The helical face of this DUF1330 domain-containing protein from Alphaproteobacteria posed a problem of mixed chemistry. Aromatic and aliphatic side chains lay beside charged ones, so a binder had to cover nonpolar surface while compensating any charge it shielded from water. The binder was an antibody Fv.

Target sequence: MAAYIIAQIDVTDLEGYKKYASQTVAIAESFGGKCLVKAGASEQIEGAGPDRHVVIEMPDVATAKAFYNSDVYRAILPIALKNSNRDLVIVEGV

Starting binder: VH: QVQLVQSGAEVKKPGSSVKVSCKASGGNFEDYTVHWVRQAPGQGLEWIGRIYPAIGLTNYNQKFKGRATITADKSTSTAYMELSSLRSEDTAVYYCARRYFIEDELEEYWGQGTLVTVSS VL: QIQLTQSPSSLSASVGDRVTITCSASSSVILLYWYQQKPGKAPKAWIYYADKLASGVPSRFSGSGSGTDYTLTISSLQPEDFATYYCQQIDPYTSTFGGGTKVEIK

The predicted pose of the binder on its target:
């Protein structure tokens, strides 16, 4: 079953965050991932939340975890954590 | 606490194949990446490839693509590297190295090395 | 594949000297590691993510750099530091090592 990495991101330093964001799609693709949403225009319909969203489809949960824990991703992850407040979840698809 | 134990030295003839094993103890085998690296006598380090054991994904140095096959057996916590069509220039010590993270700190461990000698 | 050029290929220095080793990449790299290797032993991870010391590495070692140019520095060389040092880059599909820098005590 496919899995989805879903991130909701409050970017606190955009120039800094771009150093991370410019590399994420290539890394995800190397794991067979497909970026479905990357900072697309959004409209808040209910509740409150950050204005930046990322959705990456992965072949399965195991691959999503392998991506997150990979040395290539972990090398750039600190840049994201330094320059944003974000919630990131791996969700199993139907 | 993590140990990597590789299979013993081998002497091979040109044209044959060798399969080196790398058995891990300690840690969670599924959380780490296994790299294979070789070093010919008196030479530098050369990356052969890697496997992500949890998912079986492999990547190879183009020099070895078509000759090297890297696999992992999660049930025995063992990674394998097989090199086919051996030539004398394949004589080297072959290392496995394992990487994983504990609370954002990198842990990396190397096997003891396996000498593969290719001679007529 | 990204080529890594280490400089110098070898050096001789005295105990207490400041030693600097460079690693230049043919294109920008994501992940840069440094390894120490002593004769007859497997390499040891020494510096990861360009500037973080691996566990147990003495504070006289430091790493710096980004993009294509990276350095490993030993602020005050000790007898146990003489070894060969390698840089390694890791990208999404492949990895390469530099040619190594042999550090010898005068």
């Amino acid at each position: 079953m496919a899995a989805y990495i879903i991130a909701q991101i409050d970017v606190t330093d955009l120039e800094g965050y771009k150093k991370y964001a410019s590399q994420t799609v290539a890394i995800a693709e190397s794991f067979g991932g497909k970026c479905l949403v990357k900072a697309g225009a959004s409209e808040q319909i209910e509740g409150a939340g950050p204005d930046r969203h990322v959705v990456i489809e992965m072949p399965d949960v195991a691959t999503a975890k392998a991506f997150y824990n990979s040395d290539v991703y972990r090398a750039i992850l600190p840049i994201a954590l330094k320059n944003s407040n974000r919630d990131l979840v791996i969700v199993e698809g139907v | 606490q993590v140990q990597l134990v590789q299979s013993g030295a081998e002497v091979k003839k040109p044209g044959s194949s060798v399969k080196v094993s790398c058995k891990a103890s300690g840690g969670n085998f599924e959380d780490y990446t296994v790299h294979w690296v070789r070093q010919a006598p008196g030479q530098g380090l050369e990356w052969i490839g890697r496997i992500y054991p949890a998912i079986g994904l492999t990547n190879y140095n183009q020099k070895f693509k078509g000759r090297a096959t890297i696999t992992a057996d999660k049930s025995t916590s063992t990674a394998y590297m097989e090199l086919s069509s051996l030539r004398s220039e394949d004589t080297a010590v072959y290392y496995c190295a394992r990487r994983y993270f504990i609370e954002d700190e990198l842990e990396e461990y190397w096997g003891q090395g396996t000498l593969v000698t290719v001679s007529s | 594949q990204i080529q890594l050029t280490q400089s110098p290929s070898s050096l001789s220095a005295s105990v207490g000297d400041r030693v600097t080793i460079t690693c230049s990449a043919s294109s920008s790299v994501i992940l840069l590691y440094w390894y120490q290797q002593k004769p007859g032993k497997a390499p040891k991870a020494w510096i990861y993510y360009a500037d973080k010391l691996a566990s147990g590495v003495p504070s006289r070692f430091s790493g710096s750099g980004s993009g294509t140019d990276y350095t490993l520095t030993i602020s005050s060389l000790q007898p146990e530091d003489f070894a060969t040092y390698y840089c390694q880059q890791i990208d999404p599909y492949t990895s390469t090592f530099g040619g190594g820098t042999k550090v010898e005590i005068k």

All structures and effects described here were computational predictions, and none was confirmed by experiment. Numbering ran sequentially along each chain, not by an antibody scheme. Binder residues were labelled heavy or light, and all others belonged to the target. Each mutant was made from and compared with the baseline, the best design up to that point.

## Light Y33F

Light Y33, in CDR-L1, grazed target D71. Removing its hydroxyl was predicted to be harmless, and the baseline stayed. The phenylalanine made no consistent contact, suggesting that the hydroxyl had contributed little.

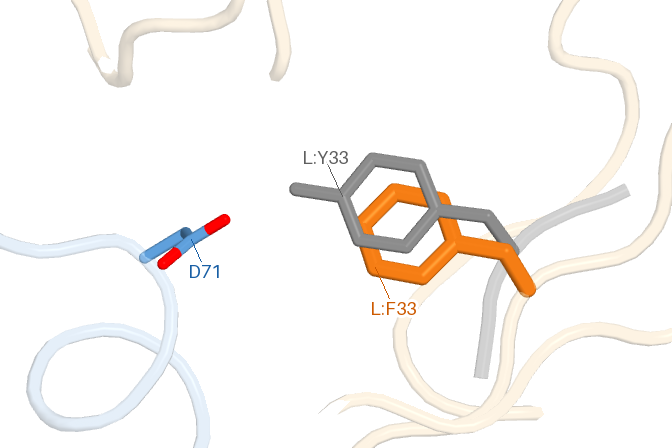
Light Y33F near target D71, with the old side chain gray, the new one orange and the target blue. In every panel, a dashed line is a polar contact in that particular model; a bond that most other predictions lack is treated as absent in the text.

## Heavy R99K/D104E

In CDR-H3, heavy R99 formed a salt bridge with target D71, while heavy D104 brushed R74. The mutant scored level with the baseline and was set aside. The lysine lay against D71 without the bridge, and the glutamate just reached L81. Conserving both charges may have sufficed.

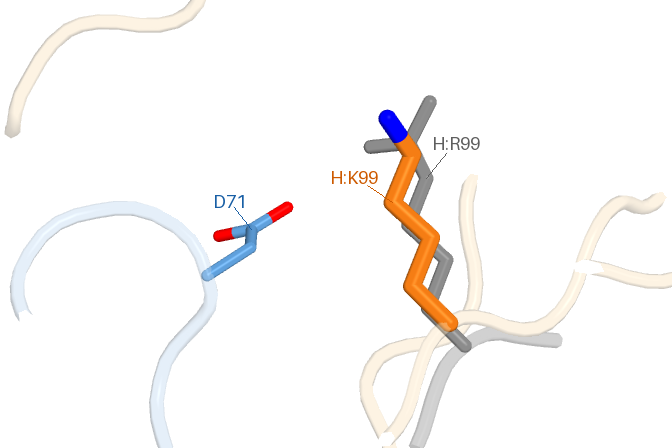
Heavy R99K with target D71.

## Light I90R/D91F

Light I90, in CDR-L3, rested against target D71, and light D91 skimmed V72. The predicted effect of replacing both was strongly negative. The binder could not be placed reliably, so there were no new contacts to interpret. Two bulkier residues may have disrupted the loop.

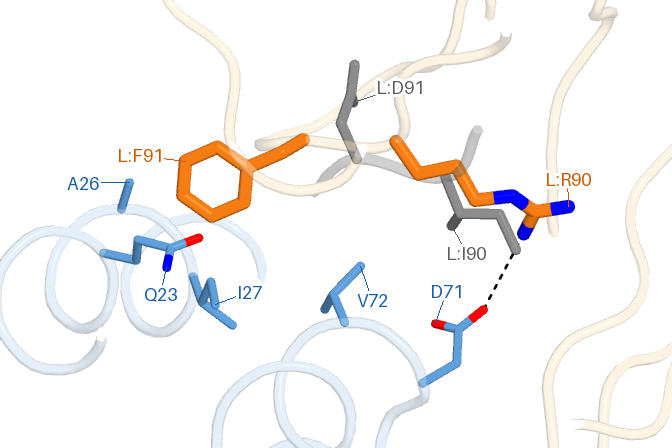
Light I90R/D91F with target Q23, A26, I27, D71 and V72.

## Light L31S

Light L31, in CDR-L1, lay against target D71 and A75. With serine there, the modelled interface improved, and this mutant became the baseline. The serine only grazed A75, but light I90 gained contact with V72. A smaller residue probably let CDR-L3 settle closer to the helix.

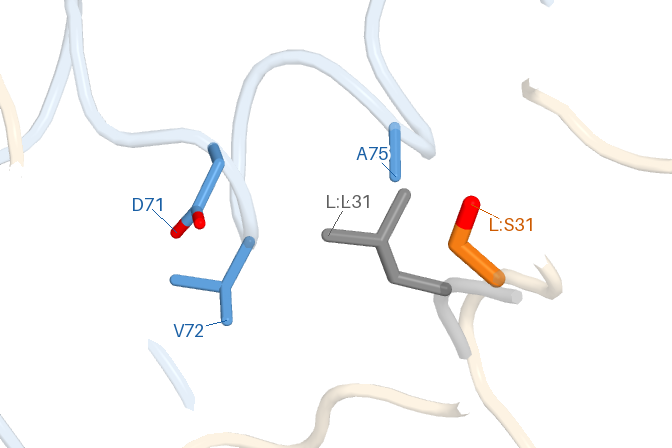
Light L31S with target D71, V72 and A75.

## Heavy A54L/F101H/E103D

Heavy A54, in CDR-H2, had no regular partner. In CDR-H3, heavy F101 covered target D71 and R74, and heavy E103 made a backbone hydrogen bond to R74. The mutant scored far below the baseline. The binder shifted, leaving the histidine against R74, the leucine just reaching A62 and the aspartate just reaching R74. Light Y49 also lost its hydrogen bond to the R74 backbone. The shift plausibly caused the decline, but no single mutation could be blamed.

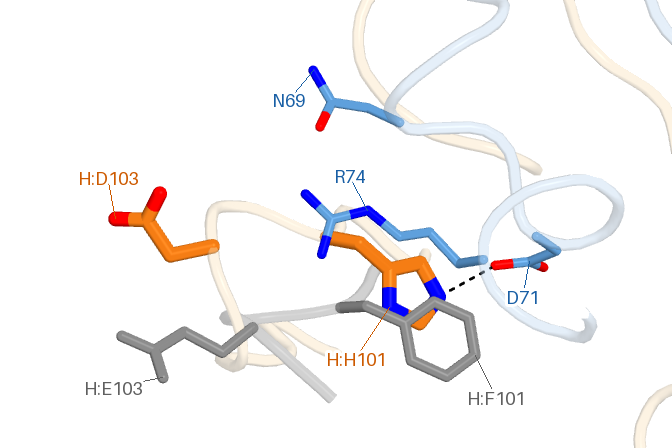
Heavy F101H/E103D with target N69, D71 and R74.

## Light I30G/S31V/Y49Q

Light I30 contacted target I27, and light S31 brushed A75. Light Y49, in CDR-L2, lay across R74 and A75 and hydrogen-bonded to the R74 backbone. The predicted effect was neutral, and the baseline stood. The glycine only grazed Q23, and heavy E103 lost its bond to R74. However, valine and glutamine both met A75, the latter bonding to its backbone, so gains may have offset losses.

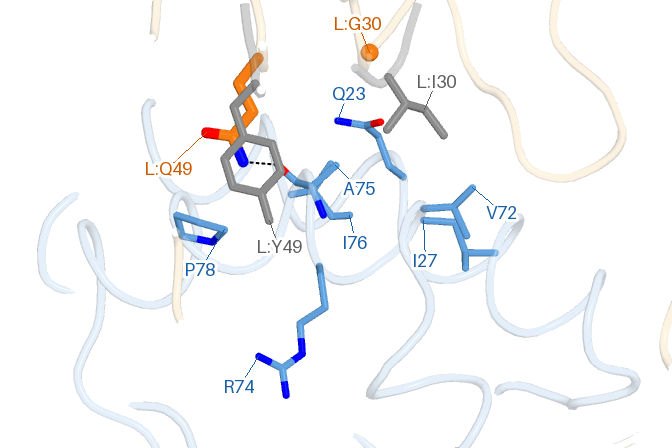
Light I30G/Y49Q with target Q23, I27, R74, A75 and their neighbours.

## Heavy R99K

Heavy R99, which lay against target D71 and formed a salt bridge with it, was now mutated alone. Lysine was predicted to be harmless but was not adopted. It kept the contact without the bridge, implying that arginine's particular geometry was dispensable.

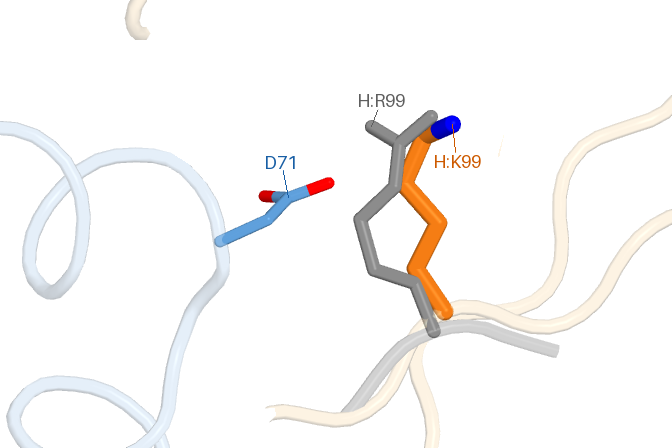
Heavy R99K beside target D71.

## Heavy E103D/light Y33F

Heavy E103 bonded through its backbone to target R74, and light Y33 skimmed D71. The modelled interface neither improved nor deteriorated, leaving the baseline in place. The aspartate only brushed R74 and the phenylalanine had no lasting contact, so neither original interaction seemed essential.

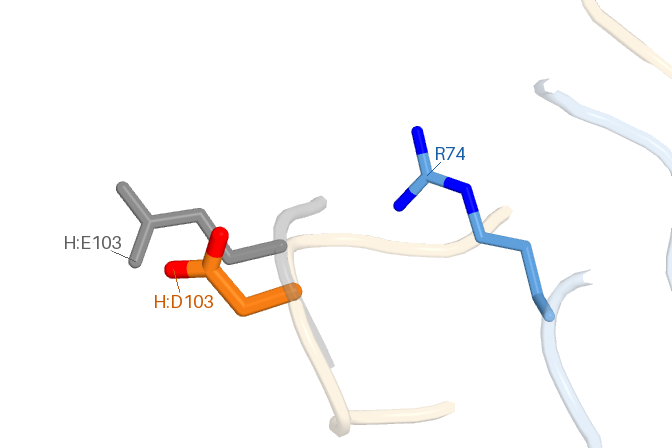
Heavy E103D with target R74.

## Heavy Y52I/L57K/I102T

Heavy Y52 and L57, in CDR-H2, both leaned on target F31, whereas heavy I102 had no stable partner. The combination was predicted to be harmful. In a shifted pose, the new isoleucine still met F31, but the lysine lay against S30 and G32. Heavy I55 exchanged F31 and A62 for P59, and heavy H35 lost its hydrogen bond to D71. New bonds to the backbones of S30 and N69 apparently could not repay the thinner hydrophobic cover on F31.

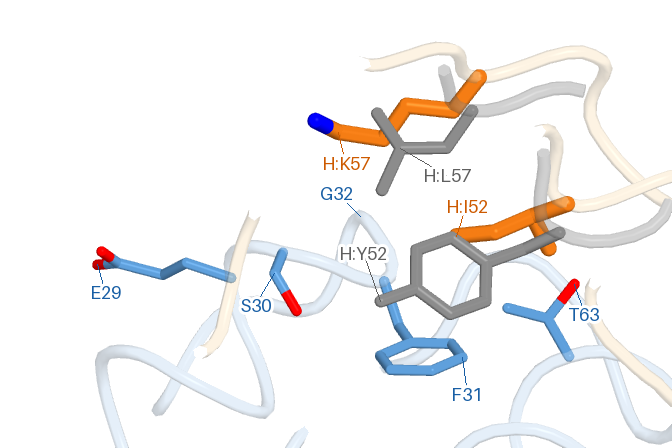
Heavy Y52I/L57K with target E29, S30, F31, G32 and T63, the old binder superposed on the new pose.

## Heavy E103D

Heavy E103, with its backbone hydrogen bond to target R74, was shortened by one methylene. This mutant scored alongside the baseline and was not retained. The aspartate made no persistent contact, again suggesting that the bond mattered little.

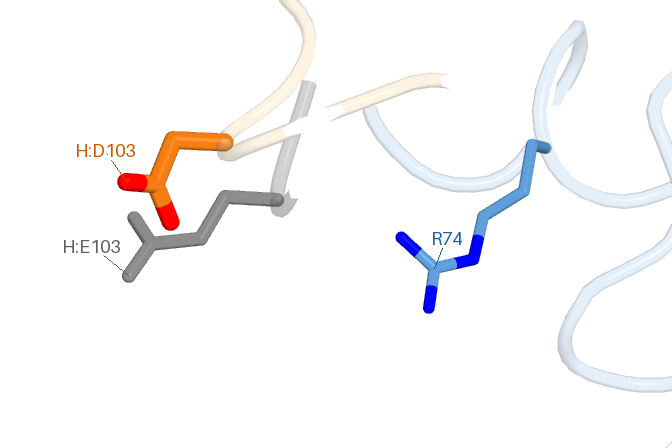
Heavy E103D beside target R74.

## Heavy H35K/light I30L/light D91W

Heavy H35, in CDR-H1, hydrogen-bonded to target D71, while light I30 met I27 and light D91 grazed V72. The modelled interface deteriorated. The leucine spread across Q23, I27 and V72, but the tryptophan still only skimmed V72 and the lysine found no regular partner. Losing the histidine's bond was a plausible cause, although it was not tested alone.

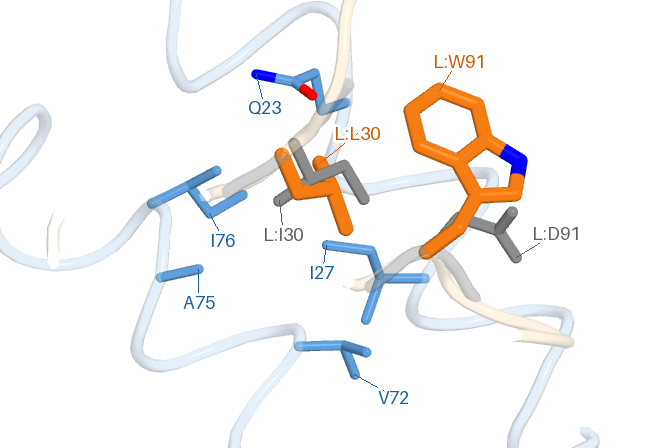
Light I30L/D91W with target Q23, I27, V72, A75 and I76.

## Heavy F101H/light Y33F

Heavy F101 rested on target D71 and R74, and light Y33 brushed D71. The predicted effect was positive, and both mutations entered the baseline. The histidine stayed against R74 and hydrogen-bonded to the N69 backbone, while light Y49 moved its bond from the backbone of R74 to that of D71. A ring capable of hydrogen bonding plausibly suited this polar patch. Light Y33F had been neutral before, but heavy F101H was never tested alone and had appeared in a much poorer mutant, so the credit stayed with the pair.

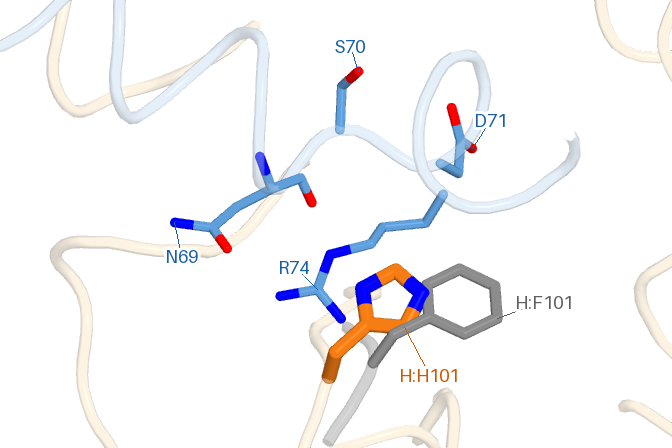
Heavy F101H with target N69, S70, D71 and R74.

## Heavy H101F/light S31A/light F33Y

Heavy H101 engaged target N69 and R74, light S31 grazed A75, and light F33 had no consistent contact. The mutant scored below the baseline. The restored phenylalanine met D71 and R74 without bonding to N69, the tyrosine brushed D71, and the alanine skimmed A75. Light Y49 gained a bond to the A75 backbone, while heavy E103 lost its bond to R74. This fitted a useful role for the histidine, though the other mutations may have contributed.

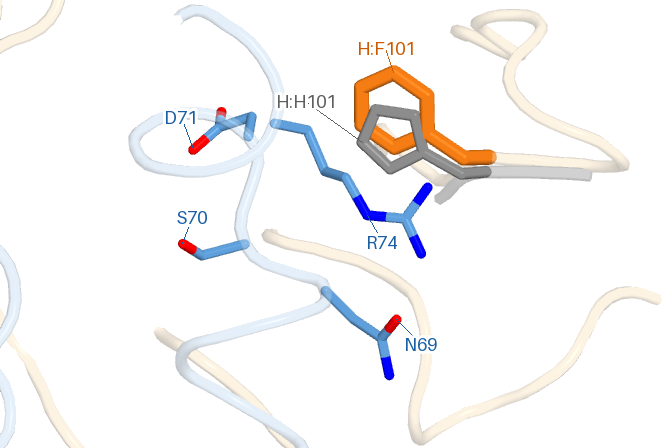
Heavy H101F with target N69, S70, D71 and R74.

## Light S31I/Y49F/I90R

Light S31 skimmed target A75, and light I90 contacted D71 and V72. Light Y49 spanned D71, R74 and A75, bonding to the D71 backbone. The modelled interface deteriorated sharply. The new isoleucine covered D71, V72 and A75, the phenylalanine kept only A75, and the arginine formed a salt bridge with D71. Light-chain contacts with A26 and I27 were lost, as was the heavy E103 bond. Added bulk may have pried neighbouring residues away, outweighing the new charge pair.

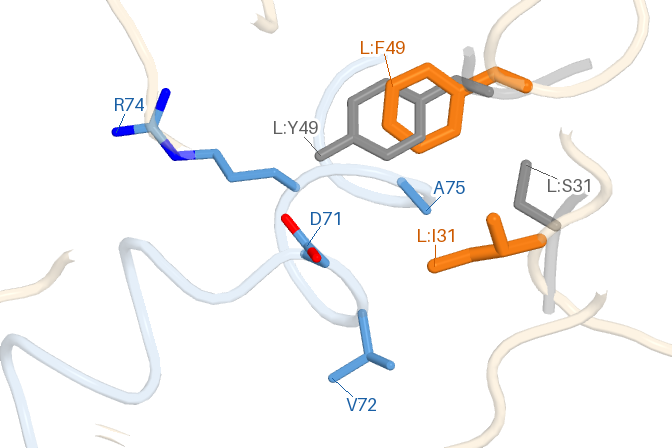
Light S31I/Y49F with target D71, V72, R74 and A75.

## Heavy Y100G/E103D/E105K

Of these CDR-H3 residues, only heavy E103 consistently engaged the target, through its backbone bond to R74. The combination was predicted to be helpful and became the baseline. The aspartate kept that bond, while glycine and lysine made no lasting contact, so the contacts did not explain the gain. Altered loop flexibility or charge was a possible cause.

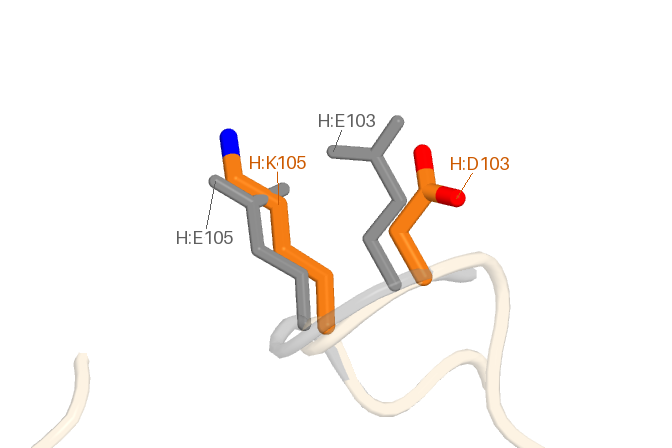
Heavy E103D/E105K, with no target residue near enough to be drawn.

## Light P92D

Light P92, in CDR-L3, sat against target I27. The predicted effect of aspartate was negative. It made a backbone hydrogen bond to S30 but gave up I27. The nonpolar proline ring probably suited that isoleucine better, and may also have held the loop in shape.

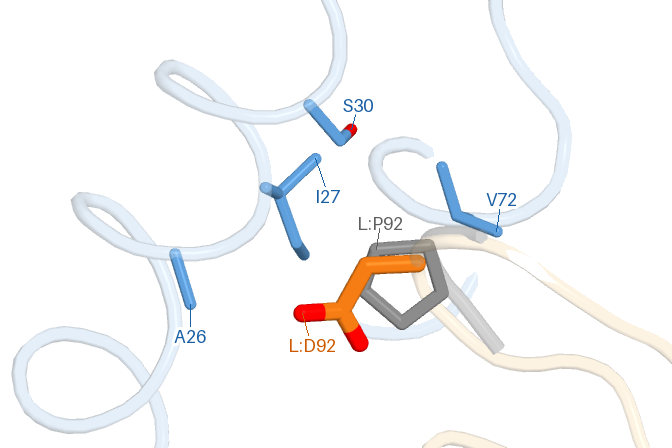
Light P92D with target A26, I27, S30 and V72.

## Heavy Y52W/light I90A

Heavy Y52 contacted target F31, and light I90 lay against D71 and V72. The pair of mutations was predicted to be very harmful. The tryptophan kept F31 and reached S70, but the alanine scarcely met D71 and V72, and heavy D103 lost its bond to R74. A gap left by the isoleucine was a likely reason, although strain from the larger ring could not be excluded.

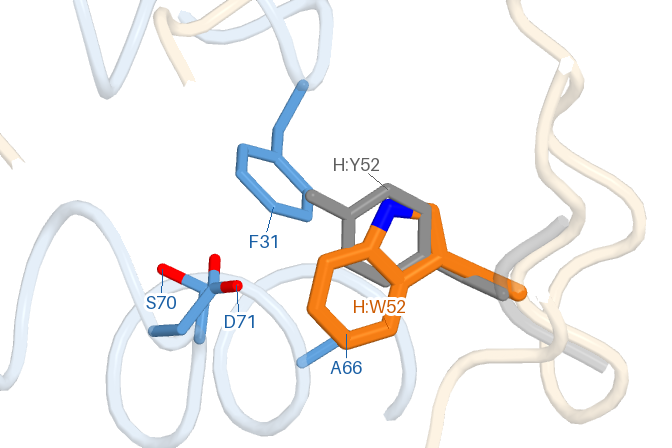
Heavy Y52W with target F31, A66, S70 and D71.

## What the predictions favored

The best design carried light L31S/Y33F and heavy Y100G/F101H/E103D/E105K. It scored far above the starting binder, and its interface was modelled with confidence.

Final binder: VH: QVQLVQSGAEVKKPGSSVKVSCKASGGNFEDYTVHWVRQAPGQGLEWIGRIYPAIGLTNYNQKFKGRATITADKSTSTAYMELSSLRSEDTAVYYCARRGHIDDKLEEYWGQGTLVTVSS VL: QIQLTQSPSSLSASVGDRVTITCSASSSVISLFWYQQKPGKAPKAWIYYADKLASGVPSRFSGSGSGTDYTLTISSLQPEDFATYYCQQIDPYTSTFGGGTKVEIK

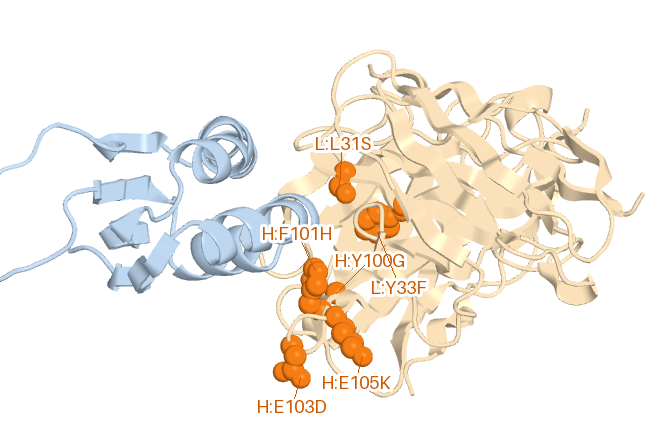
The final complex, with the target pale blue, the binder pale orange and side chains differing from the start as orange spheres.

The predictions favored nonpolar cover on the target's hydrophobic residues: heavy Y52, I55 and L57 around F31, light I30 and P92 against I27, and light I90 against V72. Every mutant that replaced light I90, with arginine or alanine, fared much worse, which pointed to a medium-sized aliphatic side chain there, though it was never mutated alone. Nearby, at light position 31, small serine was preferred to leucine.

Around target N69, D71 and R74, the predictions favored polar partners. Heavy D31 and H101 hydrogen-bonded to N69, light Y49 lay across D71, R74 and A75, and heavy position 99 accepted either arginine or lysine opposite D71. Heavy position 103 tolerated either acidic residue.

The changes to avoid were charged residues at nonpolar contacts, most clearly at light P92, and probably added bulk near target V72 or loss of the heavy H35 bond to D71. A new salt bridge or hydrogen bond did not rescue the modelled interface when cover on F31 or I27 was lost in mutants carrying such charges.